Designing a nanobody against DnaJ homolog subfamily C member 21

The target is DnaJ homolog subfamily C member 21 from Rhabditida nematodes, possibly just one domain of it. The binder is a 123-residue nanobody.

Target sequence: MLLTFICSPNTFFLFEKYHRGGFEPKMTRREAAMILGLPATAKPNRIKEAHKRIMIANHPDRGGSPYLAAKINEAKDLLESSKS

Starting binder: QVQLVETGGGLVQAGGSLRLSCVASGGNFSILIAGWFRQAPGKERDFVAGIFVNVGRTYYQDSVKGRFTISRDNAKNTVYLQMNSLKPEDTAVYYCKAIVIDLDDLDDIYDVWGRGTLVTVSS

A model of the two together, with the target as the first chain:
């Protein structure tokens, strides 16, 4: 059943973008909050401010990684999801 | 302000192993993200491995995947890089970087670099 994971849109996207030869579990809202250093109940303005500060710290001019930046952005997008 | 100190570098024969340590100290902080980078002579500093410390998820450059393992010990504020099956092309100065949050000022998120530790892999 390995090929069924490769055909999944979500698995293929994560597989192609950040991993080779393996699968990354889908990020949860709890994990996203922990990545941003926030409680799970953080308000939208707190999410935006934490994300901004972490992205500055991971900026390419300061030796940041585009790979880590993508994960930090994914965390912000998940926490700001309109699914309530 | 937080300081990072790398140890464990040295000279090793091709095929050998080394374990690097990065100890963070200096104040009341939490590490959000840590990573290892390397710079070979005449080259730019390259990402090697990273870890989101709170969740334990790890990420690797393709050329080290399967040979290097990043890990952490949160009780010791330490991040490790286990390097196995070393090749001459792994020769570089290895740098630890951390993105930290000041637990006395939760708006204060910043990055810090270690001074580096030299790894030389002889053929």
């Amino acid at each position: 059943m390995l090929l069924t994971f490769i055909c999944s849109p979500n698995t293929f996207f994560l597989f192609e973008k950040y991993h080779r030869g393996g699968f990354e579990p889908k990020m949860t809202r709890r994990e996203a909050a922990m990545i941003l250093g926030l409680p799970a109940t953080a308000k939208p303005n707190r999410i935006k401010e934490a994300h901004k500060r972490i992205m500055i710290a991971n900026h390419p001019d300061r030796g940041g990684s585009p790979y880590l930046a993508a994960k930090i952005n994914e965390a912000k997008d998940l926490l700001e999801s309109s699914k309530s | 302000q937080v300081q990072l100190v790398e140890t464990g570098g040295g000279l090793v024969q091709a095929g050998g192993s080394l374990r690097l340590s990065c100890v963070a100290s200096g104040g009341n902080f939490s590490i959000l993200i840590a990573g290892w980078f390397r710079q070979a002579p005449g080259k730019e500093r390259d990402f090697v491995a990273g870890i989101f410390v709170n969740v334990g998820r790890t990420y690797y450059q393709d050329s080290v995947k399967g040979r290097f393992t990043i890990s952490r010990d949160n009780a010791k504020n330490t991040v490790y890089l286990q390097m196995n099956s070393l090749k001459p092309e792994d020769t570089a100065v290895y740098y630890c970087k951390a993105i930290v949050i000041d637990l006395d000022d939760l708006d204060d998120i910043y990055d810090v670099w270690g001074r580096g530790t030299l790894v030389t892999v002889s053929s």

The target's site combines helical hydrophobic residues (M34, I35, I54, A57, Y67, L68, I72), charged residues (E24, E31, R53, K71) and a loop running from R62 to S65. Numbering is sequential along each chain, not an antibody scheme. All structures and binding changes here are computed, not observed in experiments. Each trial mutates the running best, initially the starting binder, and is compared with it.

Hypothetically, would I33L+I99Y make the binder worse or better? Worse, by prediction. Binder I33 in CDR1 rests against target I72, and I99 in CDR3 against target A57 and N58. The variant cannot be placed reliably, so its contacts are unknown. Tyrosine may be too bulky, but the leucine could also be responsible.

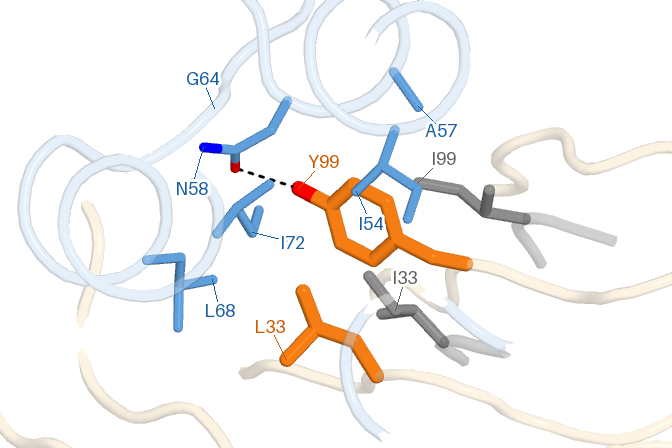
I33L+I99Y near target I72, A57 and N58, with old side chains gray, new ones orange and target residues blue. The close-ups each come from a single predicted structure, whose polar contacts are dashed; the text follows the consensus of the predictions, so the two can differ.

Can you tell me whether L32M affects binding? It doesn't appear to in the prediction. In CDR1, methionine lies against target I54 as leucine does, suggesting that either hydrophobic side chain serves. Binder D107 gains a salt bridge to target R53, without evident benefit.

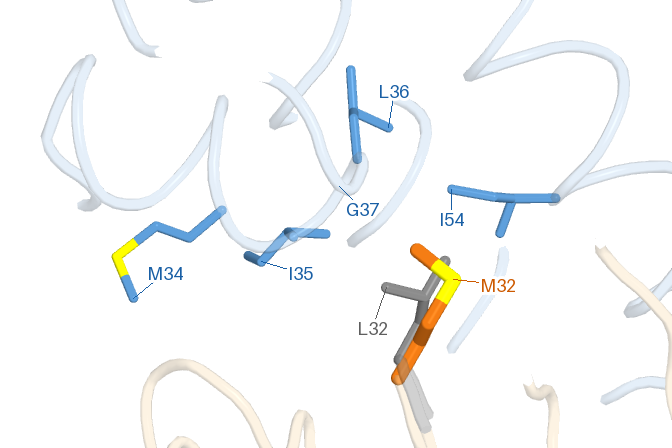
L32M with target I35, L36 and I54.

How would binding shift if the binder took on L103D? It is expected to stay about the same. Neither residue at this CDR3 position holds a steady contact with the target, which probably explains why the added charge matters so little.

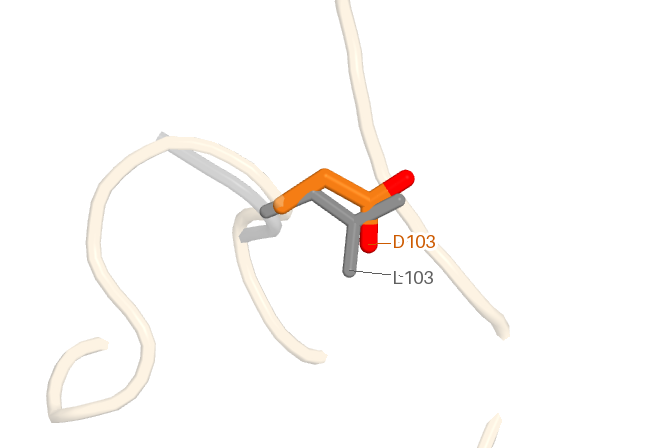
L103D, with no target residue close enough to draw.

Could you let me know whether Y59W+I99V is likely to hurt the interaction? Yes, it is predicted to. Binder Y59 in CDR2 hydrogen-bonds to target E24 and leans on Y67 and K71. Tryptophan removes its hydroxyl and adds bulk, while valine shortens the reach toward target A57 and N58. No dependable pose emerges, and either mutation could be the cause.

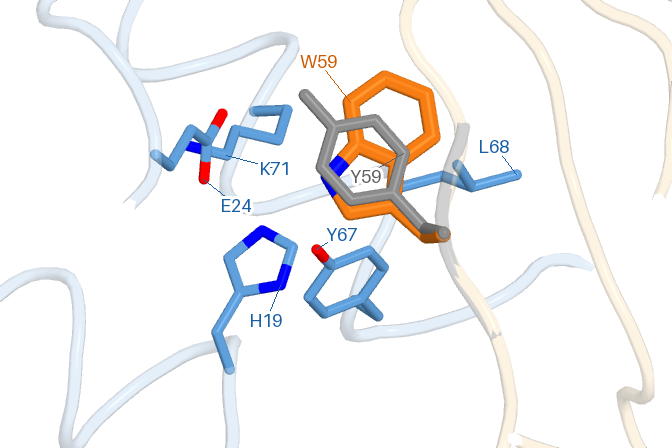
Y59W laid onto the earlier design's pose, with target E24, Y67 and K71.

Does D111V make this a weaker binder? Yes, it is modelled as weaker. Binder D111 in CDR3 touches target A57 and forms a salt bridge with R62. Valine cannot pair with that charge, a plausible reason why the variant's placement becomes uncertain.

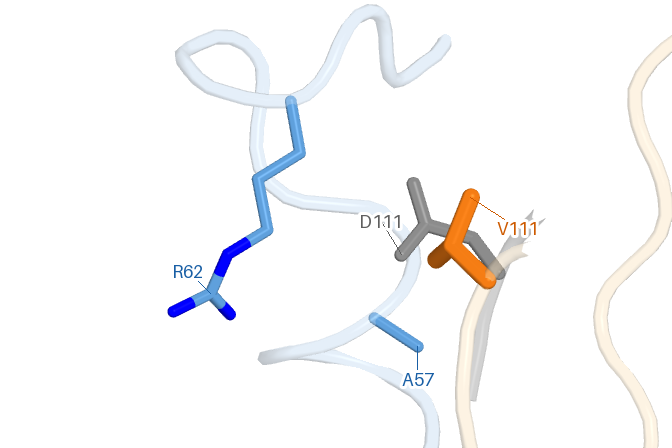
D111V with target A57 and R62.

Would D111N make the binder worse or better? Worse, in the computation, again without a trustworthy pose. Asparagine keeps roughly the shape of aspartate but lacks its charge. Together with the valine result, this suggests that the negative charge facing target R62 is what counts.

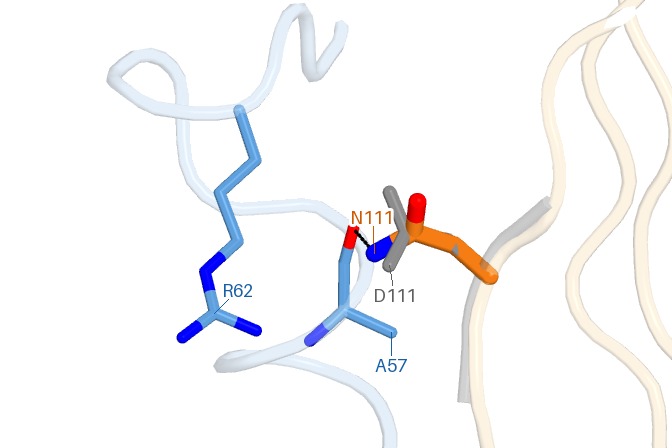
D111N beside target A57 and R62.

Does V55I affect how the binder binds? Not noticeably, by prediction. This CDR2 residue sits against target E31, M34 and I35 both before and after, so there seems to be room for another carbon. New contacts from binder F47 to target L68 and binder Q61 to target Y67 bring no clear advantage.

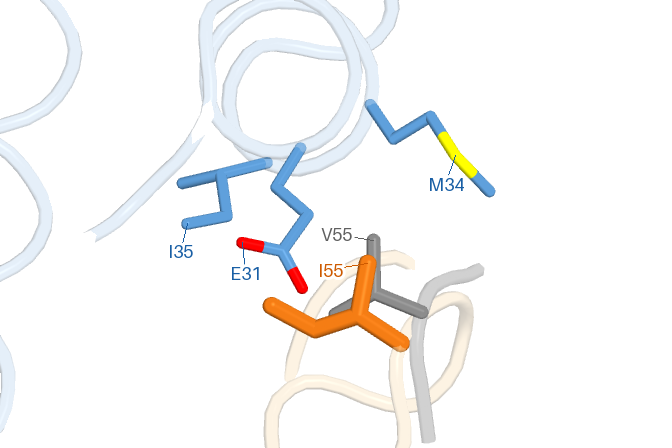
V55I with target E31, M34 and I35.

How would binding shift with N54M+V55H? It is predicted to weaken. In CDR2, binder N54 hydrogen-bonds to the backbone of target M34, a bond methionine is poorly suited to replace. Histidine also brings a polar ring to the largely hydrophobic spot that binder V55 occupies. Either could matter, and no reliable pose is available to check.

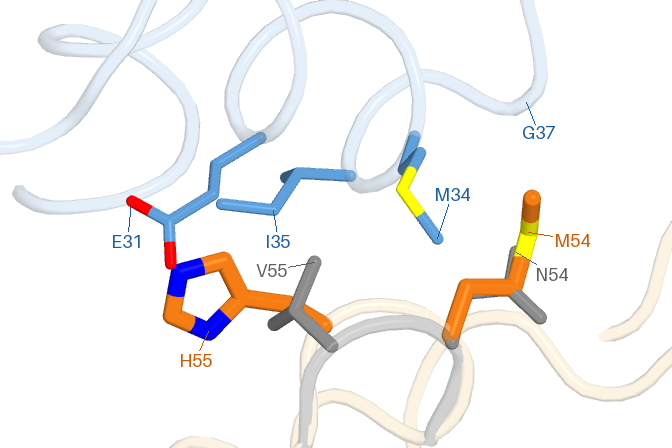
N54M+V55H laid onto the earlier design's pose, with target E31, M34 and I35.

Is N28T+N54S likely to hurt the interaction? No, the predicted interaction stays about the same. Binder position 28 in CDR1 has no lasting target contact with either residue. Serine keeps the contact and backbone hydrogen bond with target M34, so a small polar side chain appears sufficient at 54. The starting binder remains the running best.

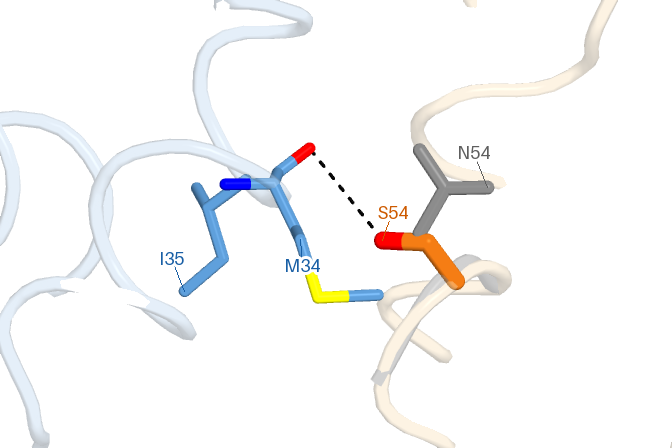
N54S with target M34 and I35.

Does K97Q+I99N make this a weaker binder? Yes, weaker in the prediction. Binder K97 in CDR3 hydrogen-bonds to the backbone of target A57 and R62, and I99 supplies hydrophobic contact alongside. The pair removes both the positive charge and that hydrophobic surface. The variant's position is unresolved, and the two effects cannot be separated.

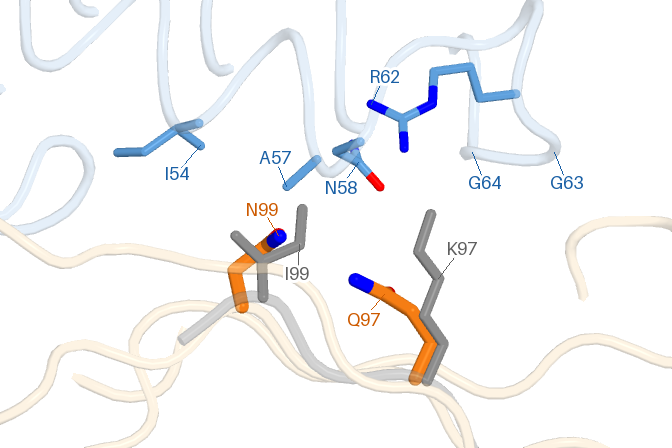
K97Q+I99N with target A57, N58 and R62.

Hypothetically, would S30R+Y59E make the binder worse or better? Far better, by prediction, and it becomes the running best. In CDR1, binder R30 only grazes target G37, where serine has no steady contact. Binder E59 gives up the hydrogen bond to target E24 and sits near its like charge, but keeps contact with Y67 and K71 and adds L68. Binder F37, F47 and R57 gain contacts with target G64, L68 and M27, respectively. Glutamate may suit the positive target K71 and allow closer seating, though neither mutation is tested alone.

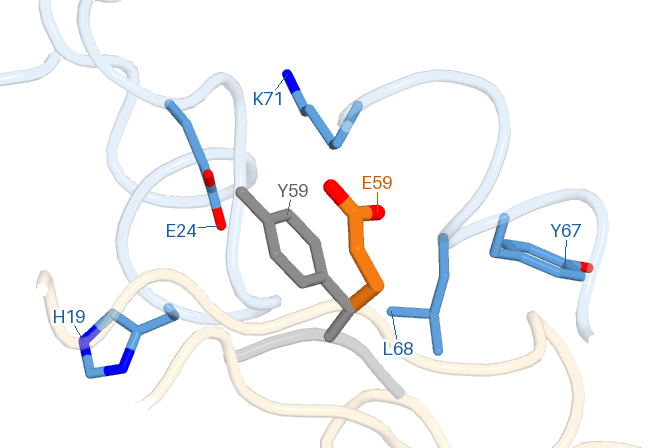
Y59E with target E24, Y67, L68 and K71.

Can you tell me whether I31R+A34M affects binding? It seems to: predicted binding improves, and both mutations join the running best. Neither CDR1 position steadily touches the target, before or after. Binder D62 gains a hydrogen bond to target Y67, and binder I101 and L103 reach target I54 and G37, while binder L32 and I33 lose hydrophobic contacts. The effect may be indirect, through loop shape.

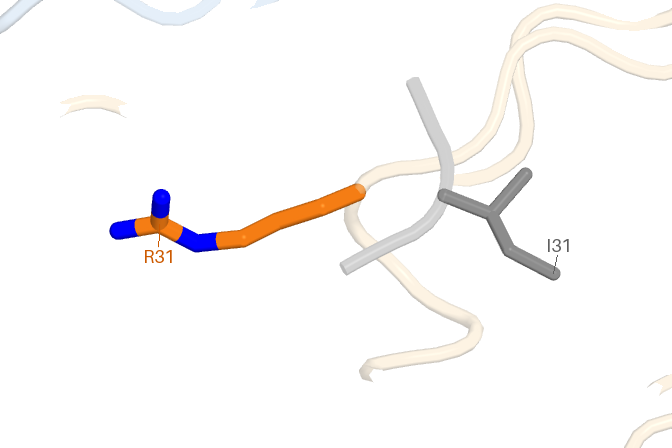
I31R, with no target residue near enough to draw.

How would binding shift if the binder took on I99V+I109F? It is expected to weaken greatly. Binder V99 keeps target A57 but loses N58. In CDR3, F109 covers target R53 and I54 as isoleucine does, and binder L106 loses target R46. A gap at 99 or crowding at 109 is plausible, although these modest contact changes hardly explain so large a drop.

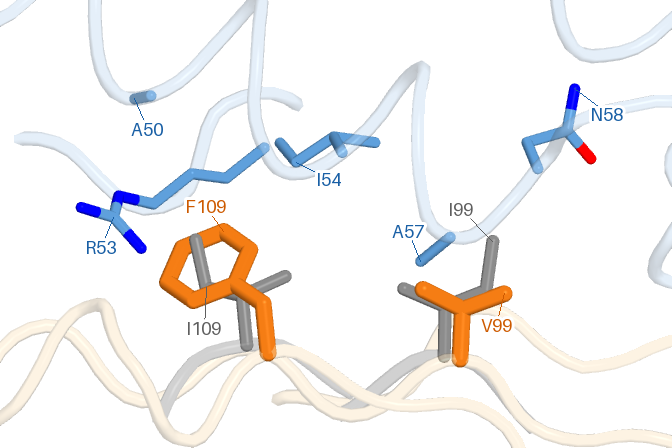
I99V+I109F with target R53, I54, A57 and N58.

Could you let me know whether I33P+L106D is likely to hurt the interaction? Yes, severely, according to the prediction. Binder I33 now only brushes the target, but proline could distort CDR1. Binder L106 in CDR3 lies against target R46, E49 and A50, where aspartate would remove hydrophobic surface and might repel E49. Without a credible pose, both explanations remain guesses.

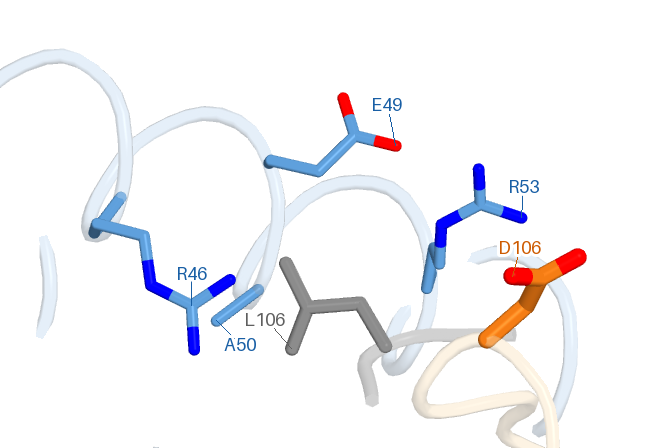
L106D laid onto the earlier design's pose, with target R46, E49 and A50.

Does D107N make this a weaker binder? No, computed binding is about unchanged. Binder D107 in CDR3 has a salt bridge to target R53, which asparagine scarcely reaches. Unlike the charge at binder position 111, this one appears dispensable.

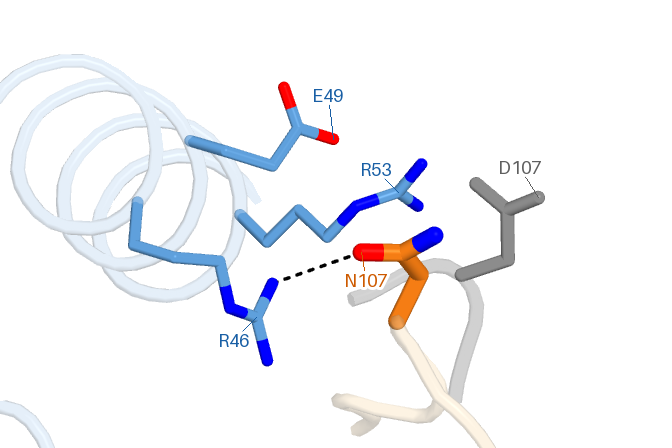
D107N with target R46, E49 and R53.

Would I101Y+D111G make the binder worse or better? Far worse, by prediction, and the binder sits differently. In CDR3, I101 touches target G37 and I54, whereas Y101 meets target M55 and H59 and hydrogen-bonds to the M55 backbone. Binder G111 has no salt bridge to target R62 and just skims N73. That loss fits the earlier results at 111, though tyrosine may contribute.

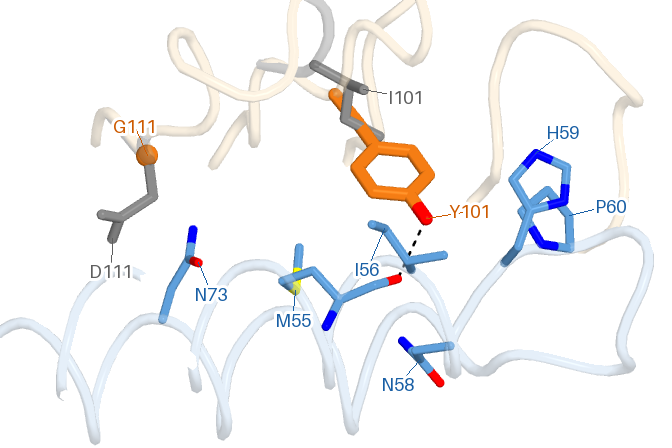
I101Y+D111G with the old binder laid onto the new pose, near target M55, H59 and N73.

Does N28T affect how the binder binds? It seems to: modelled binding improves, and the mutation is carried forward. Binder position 28 still makes no steady contact, but L32 regains target I54 and I33 regains target L68 and I72. Meanwhile, binder N54 loses target M34 and I101 loses target I54. Threonine may reposition CDR1. Since it gives no gain alongside N54S on the starting binder, its benefit seems to depend on context.

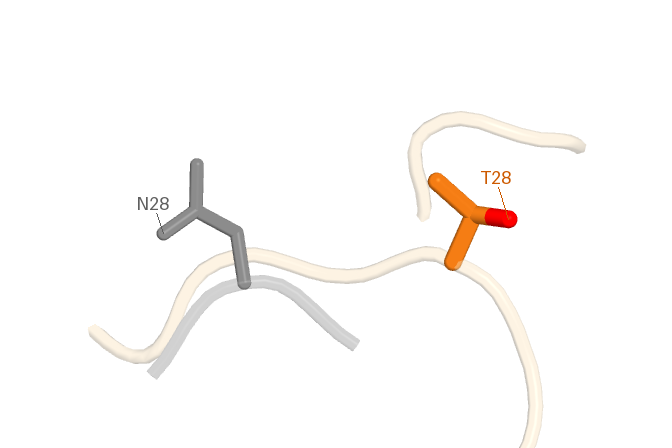
N28T with the old binder laid onto the new pose and no target residue close enough to draw.

How would binding shift with I33Y+K97Q? It is predicted to weaken sharply. Binder Y33 keeps target L68 but loses I72. Binder Q97 loses both backbone hydrogen bonds, to target A57 and R62, and has only a faint contact with N58. Binder F47 and F52 also lose hydrophobic contacts. Both trials containing K97Q fare poorly, which suggests lysine matters, but neither isolates it.

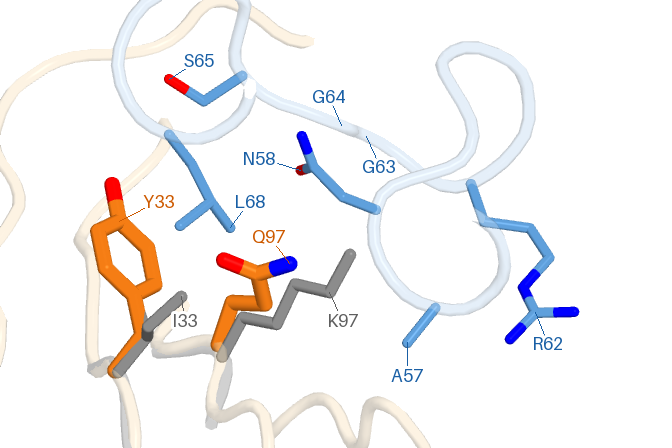
I33Y+K97Q with target A57, N58, R62 and L68.

Is E59S+I109L likely to hurt the interaction? Yes, it is expected to. In the running best, binder E59 forms a salt bridge with target K71 and touches Y67 and L68, while serine retains only Y67. Binder L109 keeps target R53 and I54, though binder D108 loses its salt bridge to R53. The losses at 59 are a plausible cause, but leucine may share responsibility.

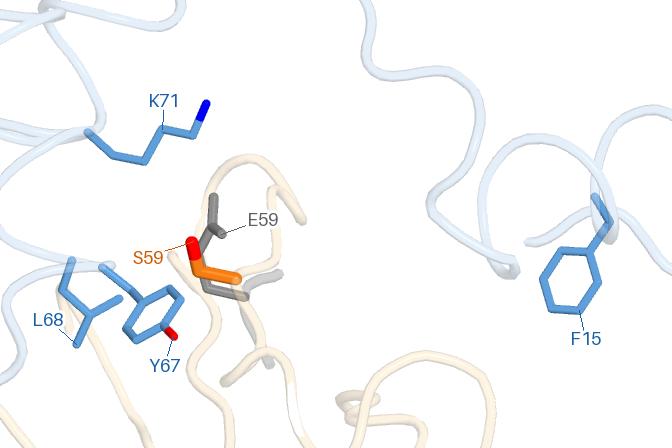
E59S with target Y67, L68 and K71.

The overall best design carries N28T+S30R+I31R+A34M+Y59E. It is predicted to bind far better than the start, with a confidently modelled interface.

Final binder: QVQLVETGGGLVQAGGSLRLSCVASGGTFRRLIMGWFRQAPGKERDFVAGIFVNVGRTEYQDSVKGRFTISRDNAKNTVYLQMNSLKPEDTAVYYCKAIVIDLDDLDDIYDVWGRGTLVTVSS

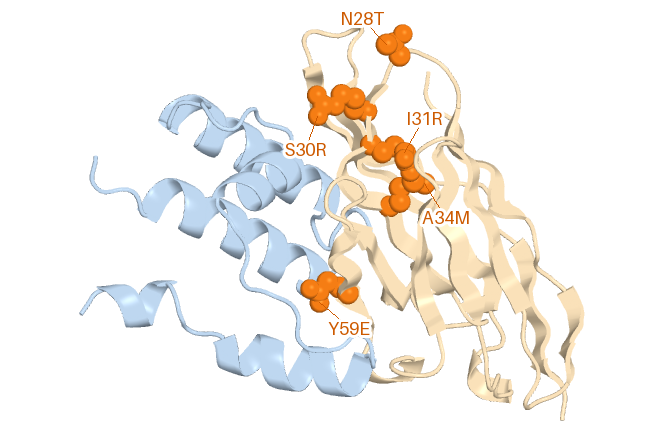
The final complex, with the target pale blue, the binder pale orange and side chains that differ from the start as orange spheres.

The predictions favor a hydrophobic center, with binder I33, F47 and F52 covering target L68 and I72 between them, valine or isoleucine at 55 against target M34 and I35, and leucine or methionine at 32 against target I54. Isoleucine remains the choice at binder 99 and 109, although every replacement there comes with another mutation.

Around that center, they favor specific charges. The clearest is binder D111 against target R62. The best design also places binder K97 against the backbone of target A57 and R62, binder R57 against target E24 and E31, and binder E59 against target K71. Binder positions 103 and 107 appear tolerant, and CDR1 residues away from the interface may help indirectly.

The predictions argue most directly against removing the charge at 111. More tentatively, they disfavor replacing K97, shortening E59, introducing proline at 33 or aspartate at 106, and swapping the binder's interface isoleucines for aromatic rings.